The target is an alkaline proteinase inhibitor/outer membrane lipoprotein Omp19 domain-containing protein from Bradyrhizobium.

Target sequence: MAGTWSGAGSVTLDDGSSERIRCRATYHVGGPRMTMNLTCASDAYKFNLAADVQAEGSAVSGNWSESSRNVNGSLEGRGGGGNFQVVASAPGFNADISMRTSGNRQSVTIRADSQFRGANITLSK

Starting nanobody (VHH), numbered sequentially along the chain: QLQLVESGGGLVQAGGSMRLSCAASRNVEYDVVGWHRQAPGKQRELVAKILPRSIKYADSVKGRFTISRDNTKNTVYLQMNSLKVEDTAVYYCAAAEIFGRGRYWGQGTQVTVSS

Predicted structure:
């Protein structure tokens, strides 16, 4: 899982519109800890995301932030072997995130109850 | 919470210019911020919006109106040139948060274009 990944997908907004999005992710893995930096852009928007998670068995917890908008929140859920099912939370924002990693390919599905409704992203390294 | 206060409206002759200001109570650089207008008897319509990577205008104002922002003052501007009588309306500033459900409106400022 560690390394630099890139890919594309789509985001869906609360008006039902969708936009193409392109992303680059870097993962650093050390024992039960993982950090992520993810930069994504669409035609209209830019996102700079970071996460720092700890595992204890299959339980996962940590923090995430989006630096362009100064949004900070928590992550909780389950994961292992590059597969994760977590909830990202911040004031007024909740998202379910499913991540599956197989070899050099990763899929990320996000569903949220905000003006950002969701995303489907495929990454490869 | 985000508060938006419009200013700069008033009376102007057709062919003239006017600049509207929208002062925000916090930084809005990475939000969707825009100007809408509502003429008497008409539905409120988008005039212009500014997004982190793009600017959009209604067809009726392209080439005449310019949206811009000054992030050091948390202010978004609408420069209106070559004004027409049909531009007469109440102009509202609006903002929307992406990672949240917040949508915010100002109270509006009247623009009246006389012939």
């Amino acid at each position: 899982m560690a390394g630099t990944w890139s890919g594309a997908g789509s985001v869906t907004l609360d008006d039902g519109s969708s936009e193409r999005i392109r992303c680059r992710a870097t993962y650093h893995v050390g024992g039960p800890r993982m950090t992520m930096n993810l930069t994504c852009a669409s035609d209209a928007y830019k996102f700079n995301l970071a996460a720092d998670v700890q595992a204890e068995g299959s339980a996962v917890s940590g923090n995430w932030s989006e630096s362009s908008r100064n949004v900070n929140g928590s992550l909780e859920g389950r994961g292992g072997g590059g597969n994760f099912q977590v909830v990202a939370s911040a004031p007024g924002f909740n998202a379910d995130i499913s991540m599956r990693t197989s070899g050099n390919r990763q899929s990320v599905t996000i569903r949220a109850d905000s003006q950002f409704r969701g995303a489907n992203i495929t990454l490869s390294k | 919470q985000l508060q938006l206060v419009e200013s700069g409206g008033g009376l102007v002759q057709a062919g003239g210019s006017m600049r509207l200001s929208c002062a925000a109570s916090r930084n809005v650089e990475y939000d969707v911020v825009g100007w809408h207008r509502q003429a008497p008897g008409k539905q409120r319509e988008l005039v212009a919006k500014i997004l982190p990577r793009s600017i959009k205008y209604a067809d009726s104002v392209k080439g005449r109106f310019t949206i811009s922002r000054d992030n050091t003052k948390n202010t978004v501007y609408l420069q209106m040139n070559s004004l027409k009588v049909e531009d007469t309306a109440v102009y509202y500033c609006a903002a929307a948060e992406i990672f949240g459900r917040g949508r915010y409106w100002g109270q509006g400022t009247q623009v009246t274009v006389s012939s």

None of these binders has been made or assayed, so every structure and binding effect here is a prediction.

The first mutant changes the binder's arginine 53 to glycine in CDR2 and isoleucine 98 to leucine in CDR3, and predicted binding is reduced. In the starting design, Arg53 hydrogen bonds to the backbone of target Ser42 and Ala44, while Ile98 rests against target Tyr45 and Phe116. The mutant cannot be placed reliably on the target, and the effects of the two mutations cannot be separated. The starting design remains the baseline, the design on which the next mutant is built and against which it is judged.

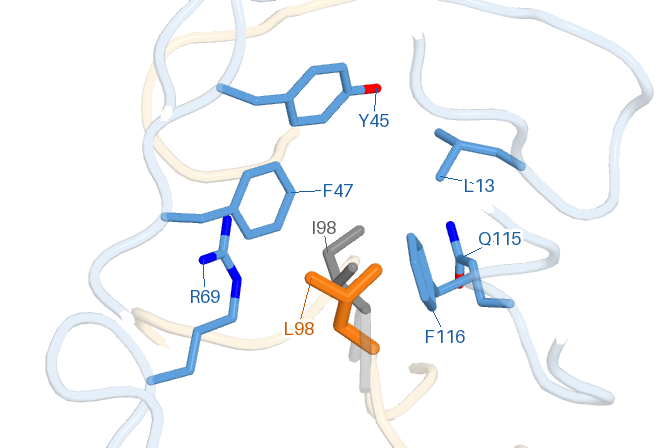
Isoleucine 98 to leucine, with the old side chain gray, the new one orange, and target residues including Tyr45 and Phe116 blue. These views use one predicted model apiece and draw its polar contacts as dashes; the discussion ignores those that don't recur across predictions.

With arginine 53 to tryptophan, the modelled interaction gets weaker. Arginine lies along target Ala44, Tyr45 and Lys46 and reaches the backbone of Ser42. A rigid indole may be unable to do the same, although the mutant's placement is too uncertain to tell. The baseline keeps Arg53.

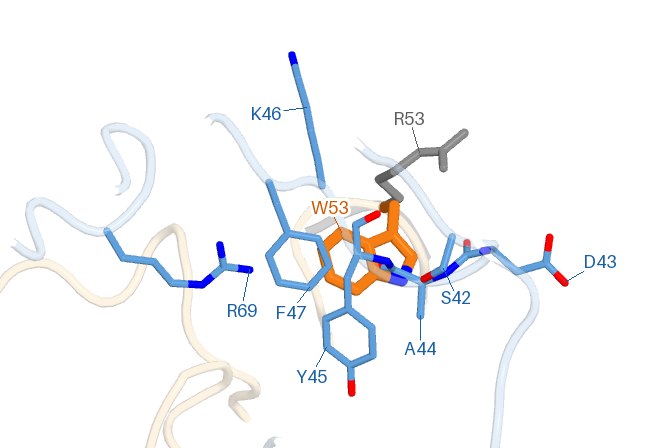
Arginine 53 to tryptophan, laid onto the earlier design's pose beside target residues Ser42 to Phe47.

Changing proline 52 to glutamate in CDR2 improves predicted binding. Proline touches only target Tyr45; glutamate keeps that contact and adds a salt bridge to target Arg69. Elsewhere, binder Lys49 pairs with target Asp15, while binder Arg53 and Ile98 lose their packing against target Tyr45. The new charge pairs probably outweigh the losses, and Glu52 enters the baseline.

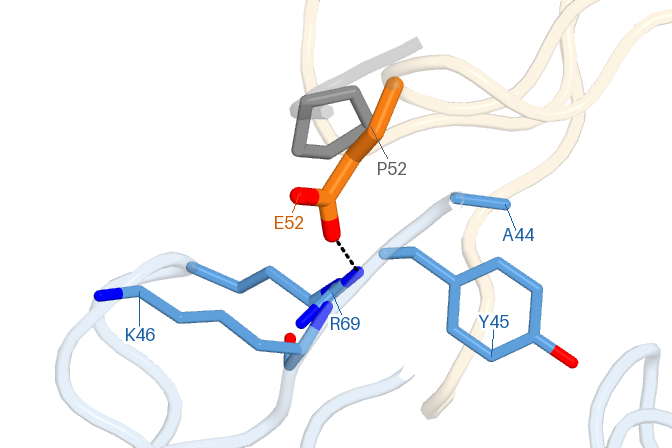
Proline 52 to glutamate, near target Tyr45 and Arg69.

Isoleucine 98 to leucine, now on its own, raises predicted affinity. In the current baseline, Ile98 makes only a backbone hydrogen bond to target Ser114. Leucine keeps it, nestles against target Phe47, Arg69, Gln115 and Phe116, and pairs its backbone with that of Phe116. Branching one carbon farther from the main chain seems to suit this partly aromatic surface. Leu98 is carried forward, and the result suggests that Gly53 is the first mutant's problem, though the backgrounds differ.

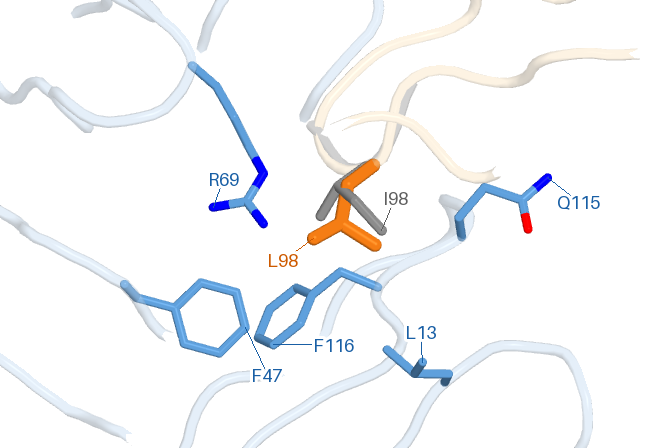
Isoleucine 98 to leucine, among target Phe47, Arg69, Gln115 and Phe116.

On mutating arginine 53 to isoleucine, predicted affinity falls sharply. The baseline's arginine hydrogen bonds to the backbone of target Asp43 and Ala44, whereas the mutant has no dependable binding geometry. An aliphatic side chain cannot donate hydrogen bonds to this target loop, which may explain the loss. Arg53 stays.

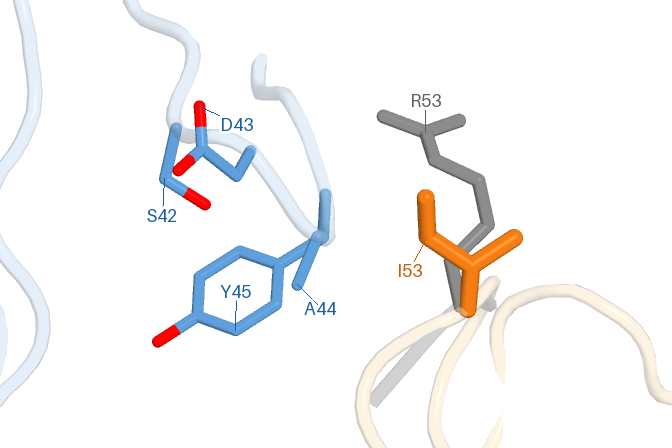
Arginine 53 to isoleucine, beside target Ser42, Asp43, Ala44 and Tyr45.

Serine 54 to proline, also in CDR2, weakens the modelled interaction. Serine leans on target Tyr45, but proline makes no lasting contact with the target. Its ring restricts the backbone and removes the amide hydrogen, either of which could hinder this loop. New salt bridges elsewhere do not compensate, and the mutation is dropped.

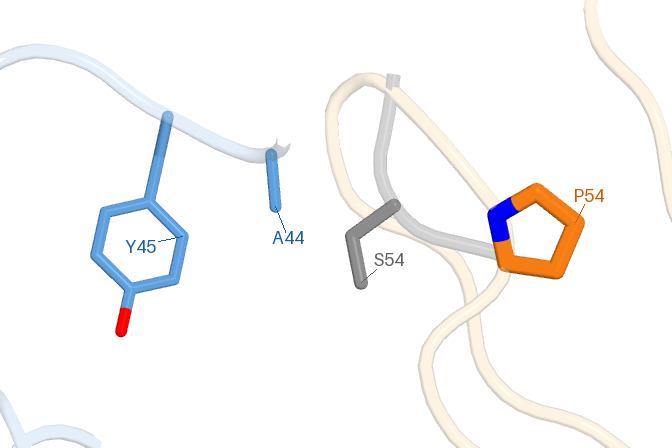
Serine 54 to proline, next to target Ala44 and Tyr45.

A double mutant combines valine 32 to isoleucine in CDR1 with arginine 103 to tyrosine in CDR3, and predicted binding is improved. Binder residue 32 touches target Gln115 both before and after, and residue 103 only grazes the target in either form. The clearer gains are nearby: binder Gly100 forms a backbone hydrogen bond with target Gln115, and binder Arg101 a salt bridge with target Asp113. CDR3 may be seated better, but neither mutation can be credited alone. Both join the baseline.

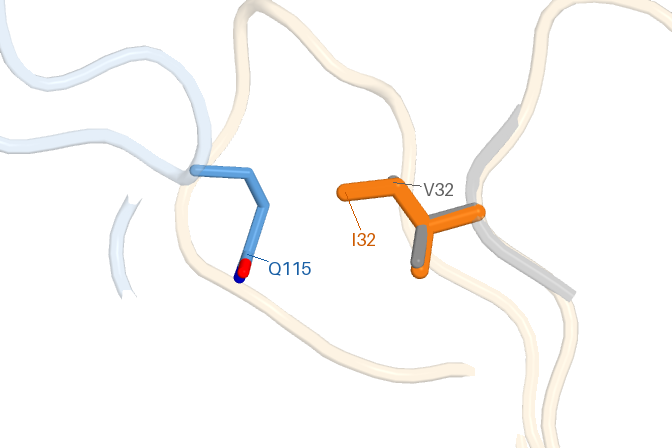
Valine 32 to isoleucine, beside target Gln115.

Glutamate 52 to aspartate makes the modelled interaction much weaker. Aspartate contacts target Ala44 and Tyr45, but the salt bridge to Arg69 is gone. The charge is the same, so the likely cause is reach: aspartate is one methylene shorter. Glu52 is retained.

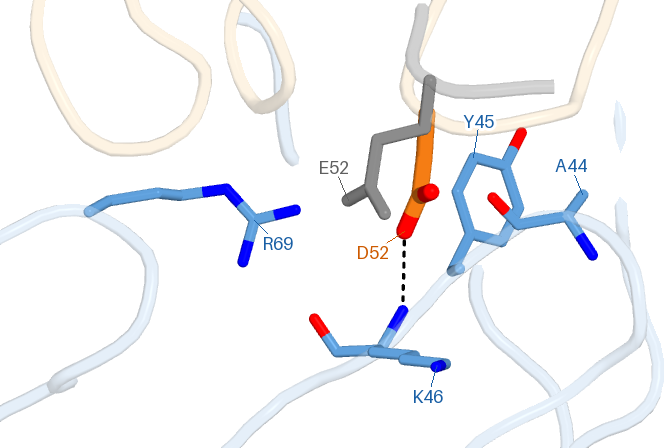
Glutamate 52 to aspartate, with target Ala44, Tyr45 and Arg69.

With serine 54 to glycine, predicted affinity rises. Serine by now only brushes target Ala44 and Tyr45, whereas glycine forms a backbone-to-backbone hydrogen bond with Ala44. Having no side chain presumably lets the main chain approach or turn as that bond requires. Binder Tyr103 also settles against target Gln115, and this mutant becomes the baseline.

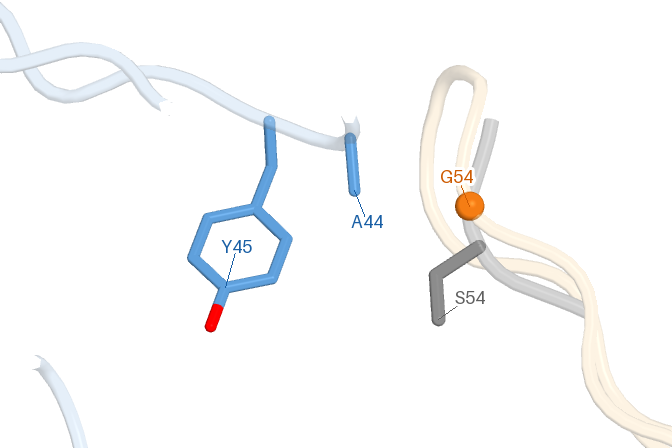
Serine 54 to glycine, next to target Ala44 and Tyr45.

Mutating glutamate 52 to lysine greatly reduces predicted binding. The model gives no trustworthy placement from which to read new contacts. However, lysine cannot replace glutamate's salt bridge to target Arg69, and the two positive charges would be expected to repel. The baseline stands.

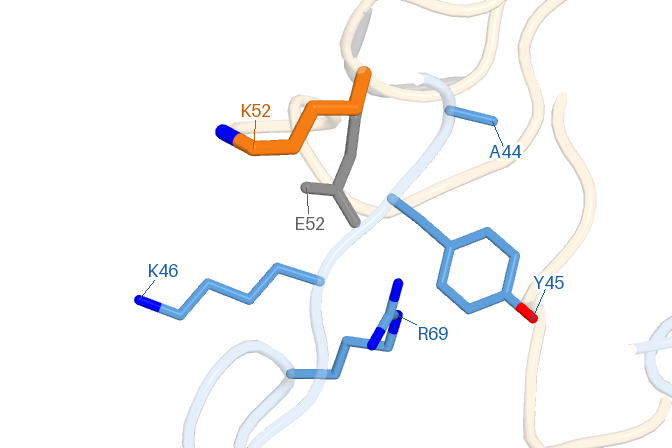
Glutamate 52 to lysine, near target Tyr45, Lys46 and Arg69.

For lysine 56 to isoleucine in CDR2, predicted affinity falls steeply. Lysine hydrogen bonds to target Ser17, while the shorter, nonpolar isoleucine finds no stable partner. Binder Ile32, Arg101 and Tyr103 also lose contacts with target Gln115, suggesting that this one polar contact helps orient the whole nanobody. Lys56 is kept.

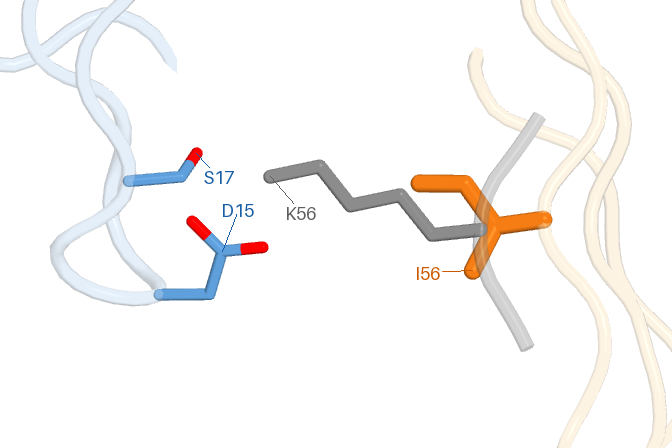
Lysine 56 to isoleucine, with target Asp15 and Ser17.

Changing glycine 54 to leucine reduces predicted binding. Leucine lies against target Ala44 and Tyr45, but the backbone hydrogen bond to Ala44 disappears. The added packing appears to be worth less than that bond, and Gly54 remains in the baseline.

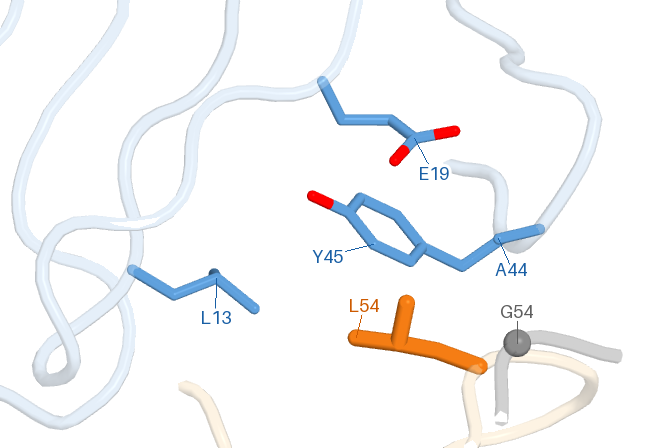
Glycine 54 to leucine, among target Leu13, Glu19, Ala44 and Tyr45.

When glutamate 52 to valine is paired with arginine 101 to proline in CDR3, the modelled interaction gets far weaker. Valine touches target Ala44 and Tyr45 but cannot form the salt bridge to Arg69. Proline meets target Gly92, giving up arginine's packing against target Asp113 and its backbone hydrogen bond to Gln115. Binder Arg53 also shifts its hydrogen bonding away from target Ser42 and Ala44. Either mutation could account for the drop, and neither is kept.

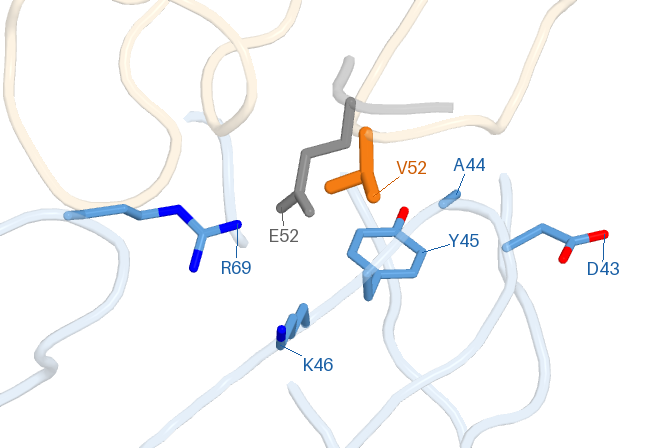
Glutamate 52 to valine, near target Ala44, Tyr45 and Arg69.

Tyrosine 103 to glutamate lowers predicted affinity. Tyrosine rests on target Gln115, which glutamate hardly reaches. Binder Gly100 also loses its backbone bond to that glutamine, and binder Arg101 its packing against target Asp113. The ring may help brace CDR3, and a negative charge may be unwelcome near target Asp14. Tyr103 stays.

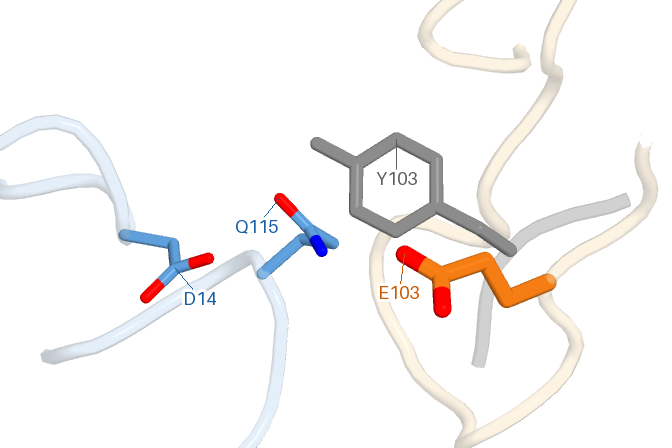
Tyrosine 103 to glutamate, beside target Asp14 and Gln115.

With glycine 54 to alanine and isoleucine 55 to threonine together in CDR2, predicted binding is strongly reduced. Alanine trades the backbone bond to target Ala44 for contact with Tyr45, and binder Gly100 and Arg101 lose their hydrogen bonds to target Gln115. Binder residue 55 has no persistent target contact in either form. The result fits a preference for glycine at 54, but threonine could contribute by altering the loop's shape. Both mutations are discarded.

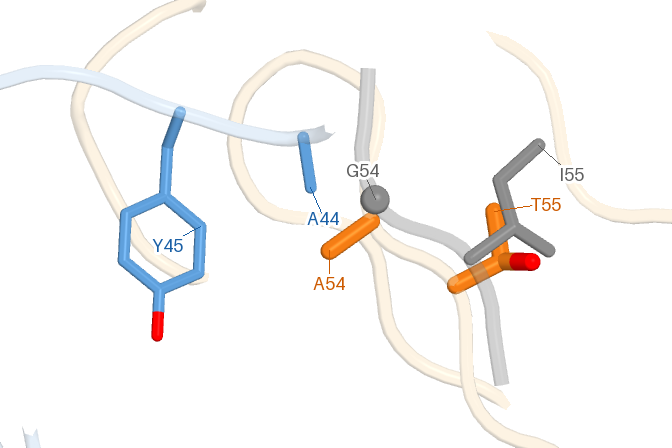
Glycine 54 to alanine and isoleucine 55 to threonine, with target Ala44 and Tyr45.

Arginine 101 to tyrosine weakens the modelled interaction. Tyrosine spreads over target Gly92, Phe93, Asp113 and Ser114, whereas arginine lies against Asp113 and hydrogen bonds through its backbone to target Gln115. That bond is lost, perhaps because accommodating the ring displaces the binder's main chain. The baseline keeps Arg101.

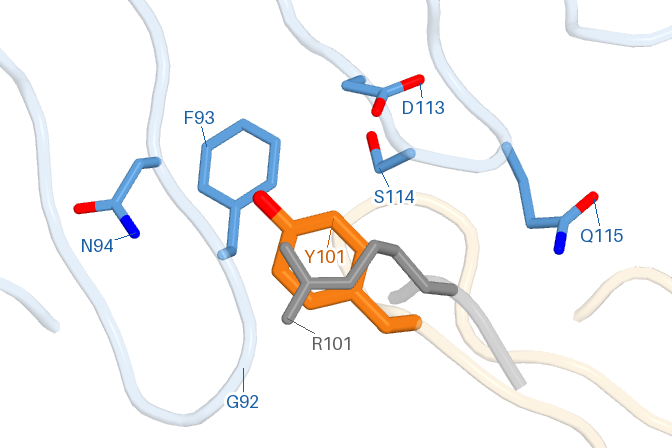
Arginine 101 to tyrosine, among target Gly92, Phe93, Asp113, Ser114 and Gln115.

The best design overall carries valine 32 to isoleucine, proline 52 to glutamate, serine 54 to glycine, isoleucine 98 to leucine and arginine 103 to tyrosine. Its predicted binding is greatly improved over the starting design, and its interface is modelled with confidence.

Final sequence: QLQLVESGGGLVQAGGSMRLSCAASRNVEYDIVGWHRQAPGKQRELVAKILERGIKYADSVKGRFTISRDNTKNTVYLQMNSLKVEDTAVYYCAAAELFGRGYYWGQGTQVTVSS

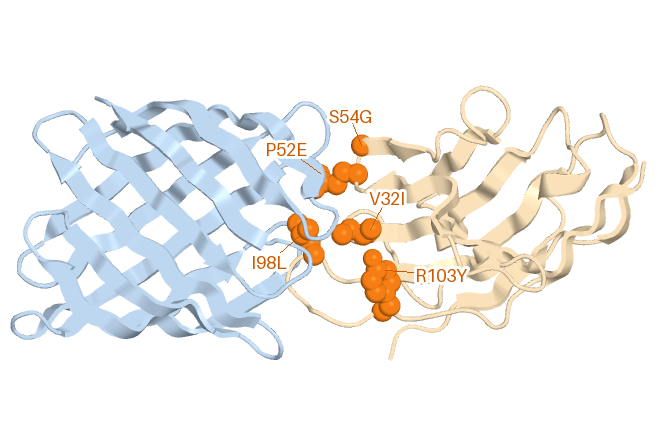
The whole final complex, with the target pale blue, the binder pale orange, and side chains that differ from the start as orange spheres.

Against this target, the predictions favor a CDR2 with precisely placed polar contacts. Position 52 calls for glutamate, which has both the charge and the length to pair with target Arg69. Arginine at 53 and glycine at 54 engage the target's backbone from Ser42 to Ala44, and lysine at 56 reaches target Ser17.

In CDR3, they favor leucine at 98 against target Phe47 and Phe116, and arginine at 101 beside target Asp113. Binder Ile32 and Tyr103, introduced as a pair, both contact target Gln115. Binder Phe99 sits among target Phe47, Phe93 and Phe116, and binder Tyr30 against target Ser68 and Arg69, though no mutant tests either position.

The predictions disfavor a shorter acid or a positive charge at binder position 52, hydrophobic replacements at 53 or 56, a side chain at 54, and an acid at 103. They also argue against gaining packing at the cost of a backbone hydrogen bond, as happens with leucine at 54 and tyrosine at 101.